Nanobody recognition of a helix and strand surface on myelin P2 protein

Exposed leucines and polar backbone groups ask different things of a binding partner. Leucines are best covered by nonpolar side chains, whereas a backbone group taken out of water needs a new hydrogen bond. This site on tetrapod myelin P2 protein presents both, with a leucine-rich helix beside a strand bearing serine and threonine. The binder is a nanobody, and all structures and binding effects described here are computed, not measured.

Target sequence: MSNKFLGTWKLTSSENFDEYMKALGVGLGTRSLGNLAGPTVIISKSGDVITIRTESGFKNTEISFKLGQEFEETTADNRKTKSTVTLAGGKLNQVQKWNGNETTIKRELVDGKMVVECSMASVVCTRIYEQV

Starting nanobody: EVQLVESGGGLVQPGGSLRLSCAASGFTLSSYQFSWVRQAPGKGLEWIGRIDEGGSTEYNPSLQSLVTISRDNSKNTLYLQMNSLRAEDTATYYCARRDDKGDFRVYWGQGTTVTVSS

Here is the predicted structure of the unmutated complex.
Amino acid sequence: MSNKFLGTWKLTSSENFDEYMKALGVGLGTRSLGNLAGPTVIISKSGDVITIRTESGFKNTEISFKLGQEFEETTADNRKTKSTVTLAGGKLNQVQKWNGNETTIKRELVDGKMVVECSMASVVCTRIYEQV
Amino acid sequence: EVQLVESGGGLVQPGGSLRLSCAASGFTLSSYQFSWVRQAPGKGLEWIGRIDEGGSTEYNPSLQSLVTISRDNSKNTLYLQMNSLRAEDTATYYCARRDDKGDFRVYWGQGTTVTVSS
């Protein structure tokens, strides 16, 4: 199950990302760079530690975690979050919490593609990645 | 082949003005939206502003009093006018085009370097 997410993934479709970033409180300049980006996501595992690296034209980020264990994360838009990633129902579910706010990032494999759903308040963003 | 070539960079004194150009080839300028982006030495990218297909502009609020983006479709060229330049405006300046039809591809120029120094 978790091994199906391993690999290198390139963004090929994005819907509602600007509105998601607005809901996170991201300023126009950073959102505009985010909208220009075509990131590559690299997911790897060493023992129980999963690493998700995002490489974009604007900023590279990397998180490493064990499922179910809270970790500190600095996001590409510079939020300092308490984050937890779980695996349930074949989905890799990430929750980020900061300053009384919460956003979720759910990753699922659909027809060999990684479908990433980002939710903040009533805003839902869908980004689709294909394995390279 | 899609190409973007920035020019017009150089040395300028504080308080001065400079106009950068982005020459487009391989496509029609008026069919796309464009952004100007800069990178100061040792820093991350900073978005300056954009111009859409209809010529409407939007700017980074921190820079909007200092910059103007325009284009000349007959010359297939995008412009960035910068005024009241400061030392912190020293950077490499890029123009970028995004293809918004189904794929997330971004075409960047090679950049032109602006140095603001006395």

Residues are numbered sequentially along each chain, not by an antibody scheme. In the starting model, the binder's framework covers much of the helix: Trp47 lies against target Leu28, Gly29, Ser32 and Leu33, Val37 meets target Leu33, and Leu45 reaches Phe58 in a target loop. Binder Glu58, in CDR2, rests on target Leu28. In the binder's CDR3, Arg98 contacts target Asn35 and Leu36 and hydrogen-bonds to the Asn35 backbone, Val106 meets Leu36, and Phe104 lies along the target strand at Leu11, Ser13 and Ser14.

The variant S31D/R98L scores far below the starting design, which is the current lead. Binder Ser31, in CDR1, has no steady target contact, while leucine at 98 cannot supply arginine's side-chain hydrogen bond. The variant has no reliable bound model, so the cause is uncertain.

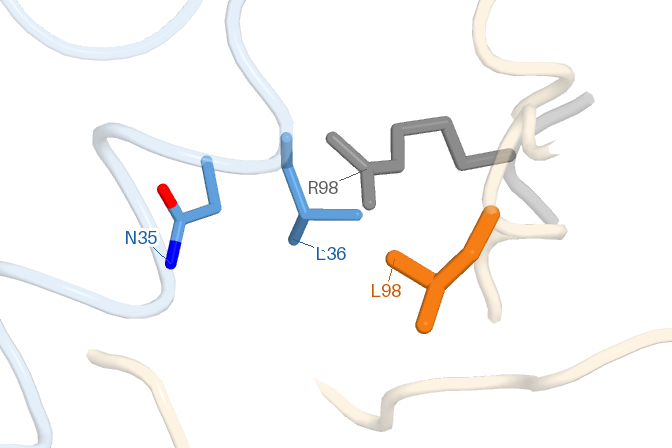
R98L near target Asn35 and Leu36, with the variant overlaid on the earlier pose, the old side chain gray, the new one orange and target residues blue. Only one of the repeated predictions is pictured each time, with dashes for its possible hydrogen bonds; the text follows the consensus of the predictions, so the two can differ.

R98L alone is predicted to be deleterious, and again no dependable pose emerges. The bond to the target Asn35 backbone may help seat CDR3 in this background. The drop is smaller than with the pair, suggesting that S31D adds a cost.

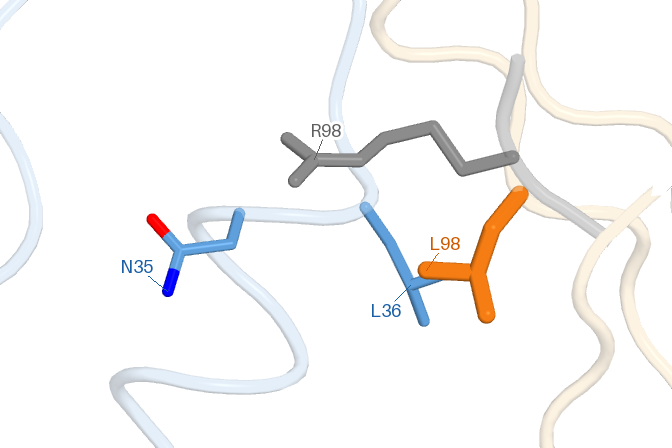
R98L beside target Asn35 and Leu36.

S35M is strongly disfavored by the calculation. Binder Ser35, in CDR1, only grazes target Leu36. The much longer methionine may crowd its surroundings, although the variant cannot be placed well enough to show this.

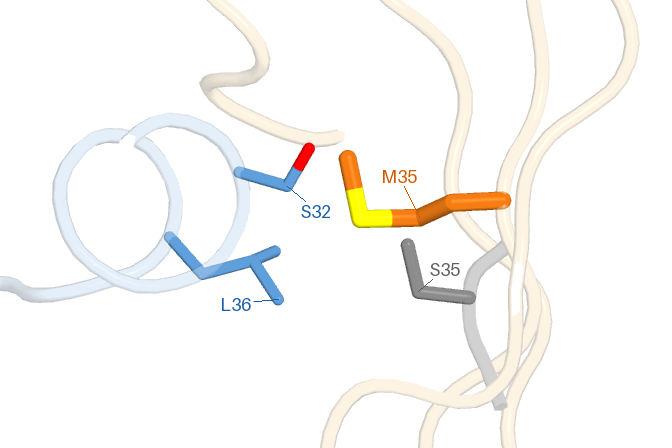
S35M with target Ser32 and Leu36.

With E58K/R98M, the modelled interface deteriorates. One mutation reverses the charge beside target Leu28, and the other removes the group that donates a hydrogen bond to target Asn35. The new pose is uncertain, and the two effects cannot be separated.

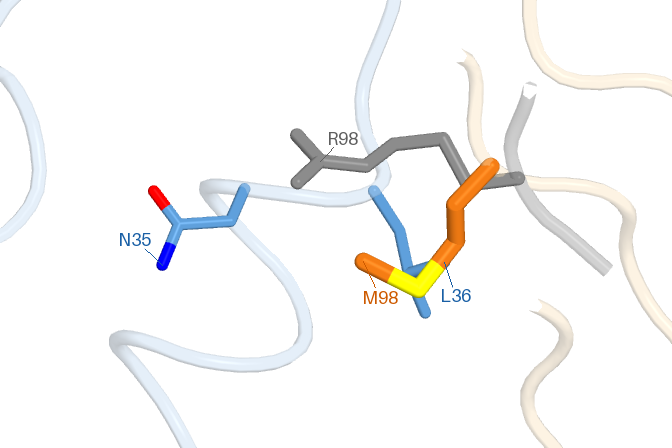
R98M near target Asn35 and Leu36.

F104H is predicted to be neutral and is not retained. Where phenylalanine contacts target Leu11, Ser13 and Ser14, histidine contacts Thr12 and Ser13 and hydrogen-bonds to the Thr12 backbone. The polar gain may roughly offset the loss of nonpolar contact.

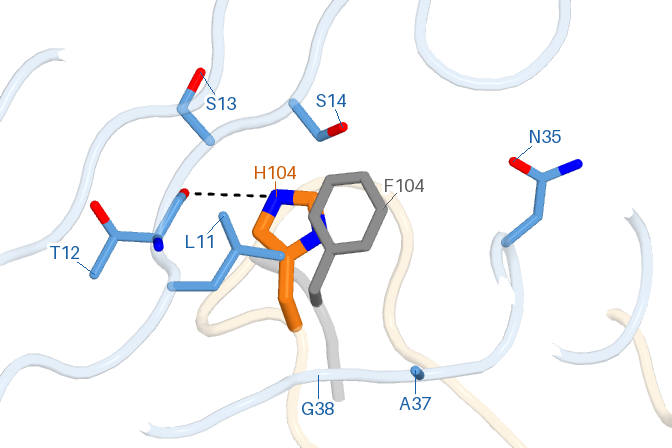
F104H with target Leu11 through Ser14, Asn35, Ala37 and Gly38.

Y59L/R98M scores far below the current lead. Binder Tyr59, in CDR2, only brushes target Leu28, but its ring could support the nanobody's local structure. Methionine again lacks arginine's donor group for target Asn35. Without a trustworthy pose, neither explanation is established.

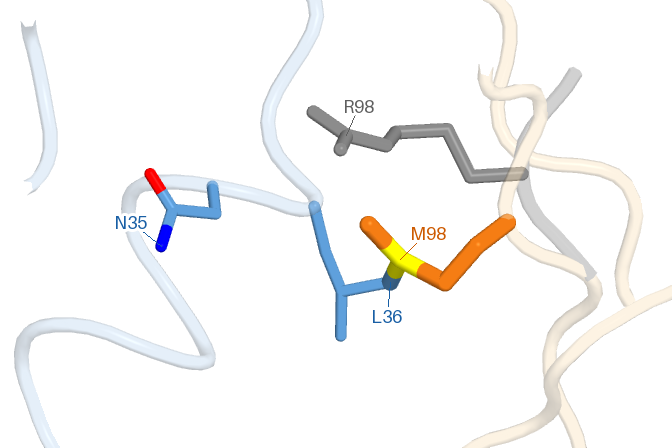
R98M from the Y59L/R98M variant, beside target Asn35 and Leu36.

The calculation disfavors G102H/V106W, both in CDR3. Binder Gly102 makes marginal contact with target Thr12, and Val106 sits against target Leu36. Added bulk or lost glycine flexibility could disturb the loop, but the variant's contacts are unresolved.

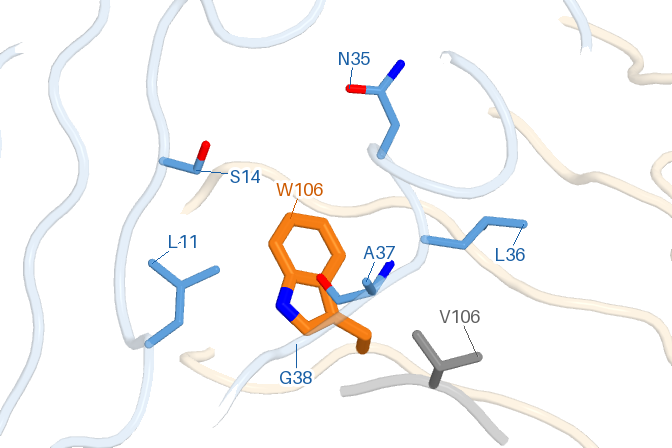
V106W with target Leu11, Ser14 and Asn35 through Gly38.

R98I scores below the current lead and gives no reliable pose. Like leucine, isoleucine cannot hydrogen-bond to target Asn35 through its side chain, and its hydrophobic surface apparently does not compensate in the starting background.

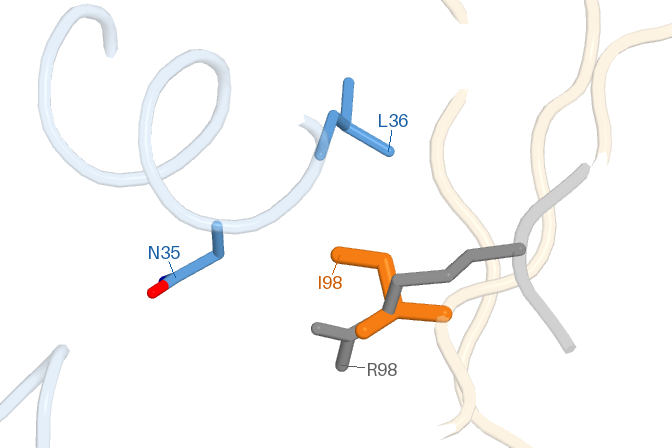
R98I beside target Asn35 and Leu36.

F34I/D103E is predicted to be beneficial and becomes the current lead. Binder position 34, in CDR1, has no steady target contact before or after, while the longer glutamate at 103 in CDR3 just reaches target Thr12. Neighboring binder Phe104 gains contacts with target Ala37 and Gly38. This suggests an indirect adjustment of CDR3, which cannot be credited to either mutation alone.

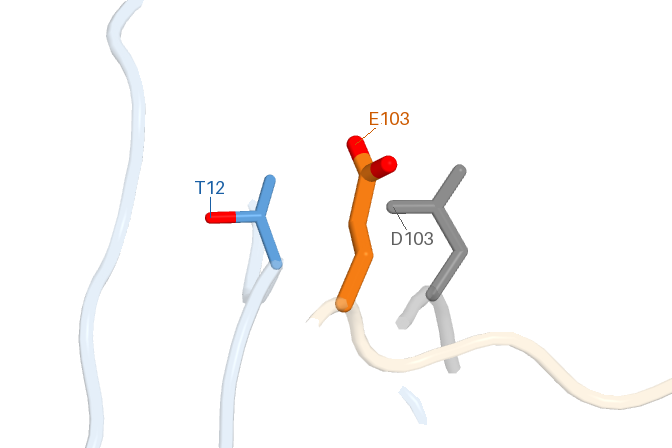
D103E near target Thr12.

R98G scores about level with the new lead and is not kept. Here arginine still bonds to target Asn35 but no longer rests on Leu36. Glycine gives up that bond and only skims Leu36. Meanwhile, binder Ala96 gains contact with Leu36 and the binder Gly102 backbone hydrogen-bonds to target Ser13, which may balance the loss.

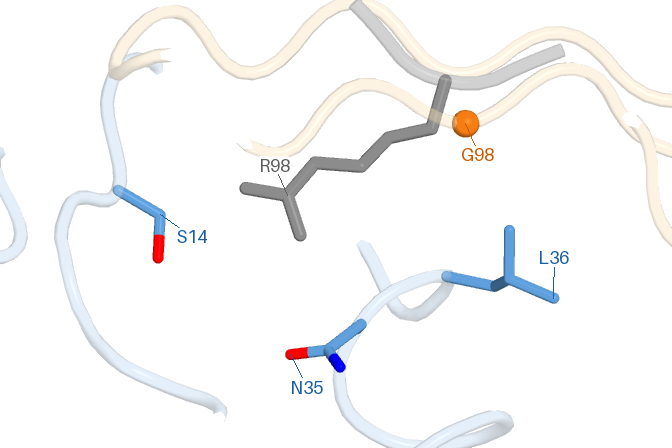
R98G with target Ser14, Asn35 and Leu36.

R98L, now on the F34I/D103E background, is favored by the calculation and joins the current lead. Leucine forfeits the hydrogen bond and touches target Asn35 and Leu36 only lightly, so its direct contacts do not explain the gain. The same mutation is disfavored in the starting design, suggesting that F34I/D103E changes what the loop needs at this position.

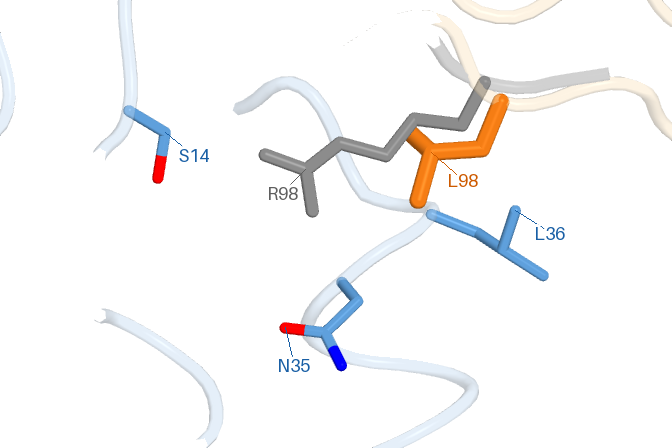
R98L with target Ser14, Asn35 and Leu36.

With F104Y/V106I, the modelled interface deteriorates sharply. In the current lead, binder Phe104 contacts target Leu11, Thr12 and Gly38 and shares a backbone-to-backbone hydrogen bond with Thr12. Tyrosine keeps all of these, adds target Ser13 and Ser14, and bonds to the Asn35 backbone. Isoleucine at 106 keeps target Leu36 and adds Ala37. These extra contacts do not account for the result, though crowding or the cost of burying a hydroxyl might.

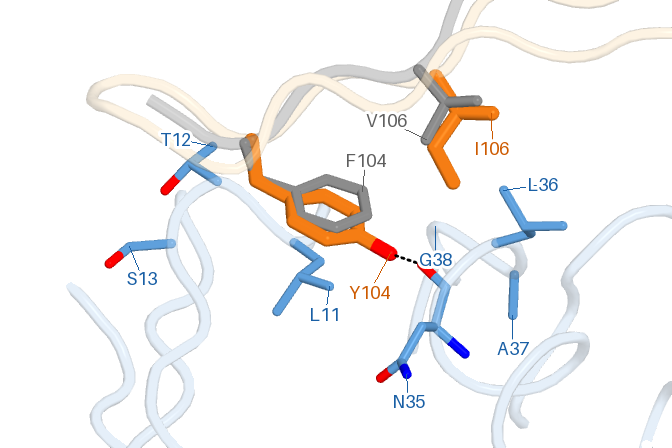
F104Y/V106I with target Leu11 through Ser13 and Asn35 through Gly38.

L98Q/V106T is predicted to be deleterious. Glutamine restores the hydrogen bond to the target Asn35 backbone and contacts Asn35 and Leu36 more fully than leucine does. Threonine still meets target Leu36 but replaces a methyl group with a hydroxyl. Added polarity around that leucine, from either mutation, may cost more than the bond returns.

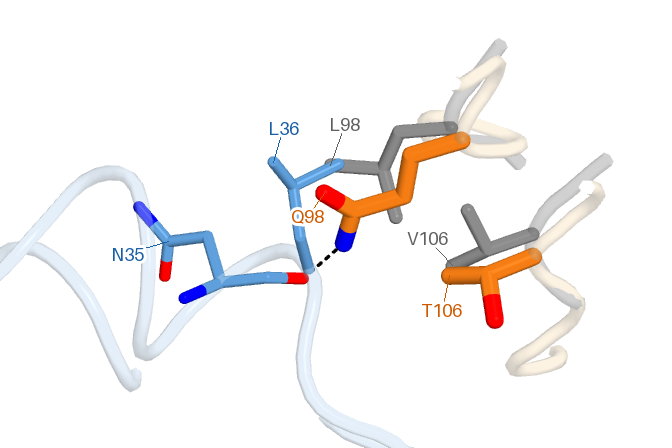
L98Q/V106T beside target Asn35 and Leu36.

E58Y scores below the current lead. Glutamate lies against target Leu28, whereas tyrosine finds no steady contact, and the hydrogen bond from binder Arg50 to target Ser32 also disappears. One plausible reading is that the glutamate's charge helps orient Arg50.

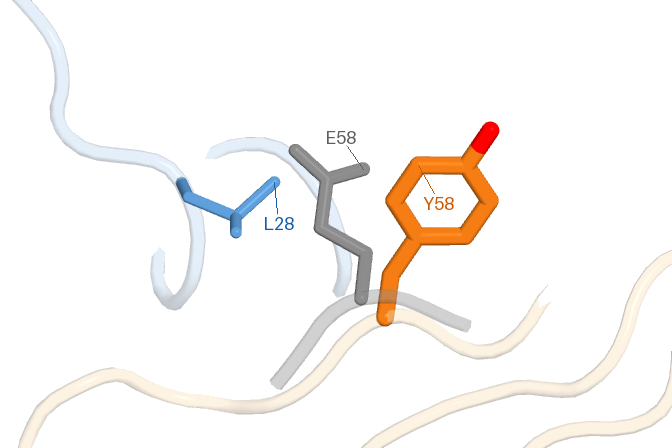
E58Y near target Leu28.

The calculation strongly disfavors L98F/D100L. Phenylalanine sits more fully against target Asn35 and Leu36, while CDR3 position 100 loses its faint contact with target Ser14. The ring may be too bulky, or the new leucine may be left exposed to water, but the contacts do not settle the matter.

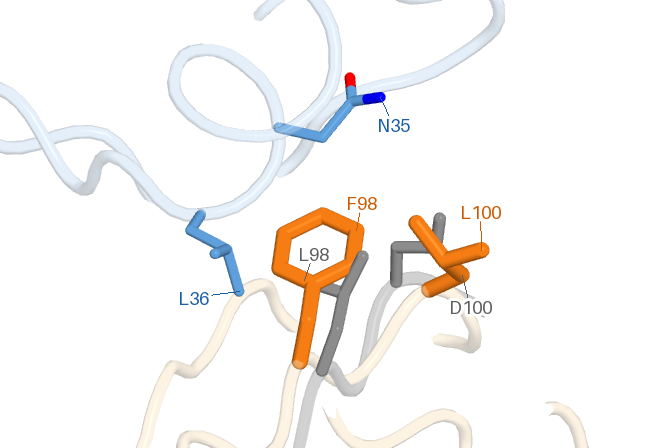
L98F/D100L with target Asn35 and Leu36.

G102D/E103L scores far below the current lead. Both original binder residues only graze target Thr12, and the variant cannot be positioned with confidence. Losing either a flexible glycine or a well-solvated glutamate could alter the turn that presents binder Phe104.

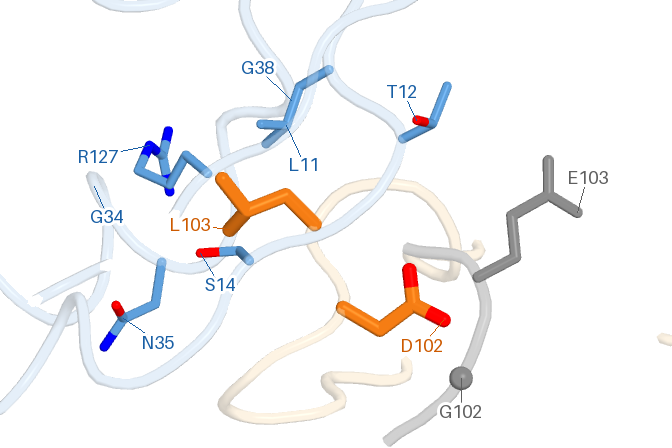
G102D/E103L overlaid on the earlier pose, with target residues including Leu11, Thr12, Ser14 and Arg127.

The best design overall is F34I/R98L/D103E. It scores far above the starting nanobody, and its interface is predicted with moderate confidence.

Final nanobody: EVQLVESGGGLVQPGGSLRLSCAASGFTLSSYQISWVRQAPGKGLEWIGRIDEGGSTEYNPSLQSLVTISRDNSKNTLYLQMNSLRAEDTATYYCARLDDKGEFRVYWGQGTTVTVSS

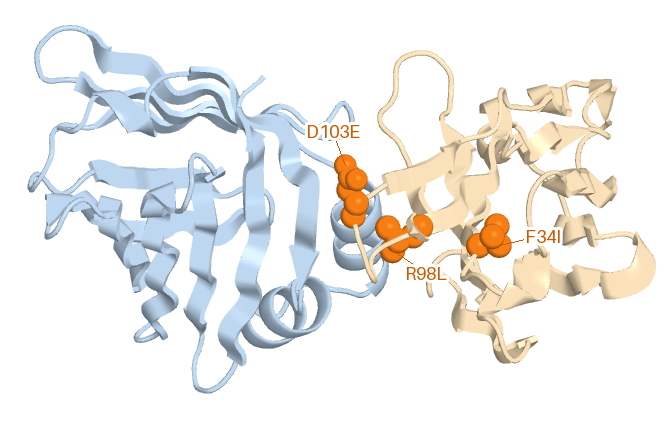
The whole final complex, with the target pale blue, the binder pale orange and the side chains changed by F34I/R98L/D103E as orange spheres.

The predictions favor a binder that covers this target's helix with nonpolar side chains: Trp47 over target Leu28 and Leu33, Leu45 against target Leu33 and Phe58, and Val106 and framework Trp108 on target Leu36. Of these, only position 106 is tested by mutation. In CDR2, the favored arrangement has Glu58 beside target Leu28 and Arg50 bonded to target Ser32. At the strand, binder Phe104 supplies a nonpolar ring and a backbone hydrogen bond to target Thr12, with histidine scoring comparably in the starting background. Leucine is favored at binder position 98 only once Ile34 and Glu103 are present.

The predictions argue against methionine at binder position 35 and tyrosine at 58. They also disfavor the paired mutations that make position 106 larger or more polar, or that put leucine at 100 or 103, although the individual effects there remain unknown. On this surface, extra contacts and hydrogen bonds do not by themselves improve predicted binding, and each side chain is best judged together with the loop around it.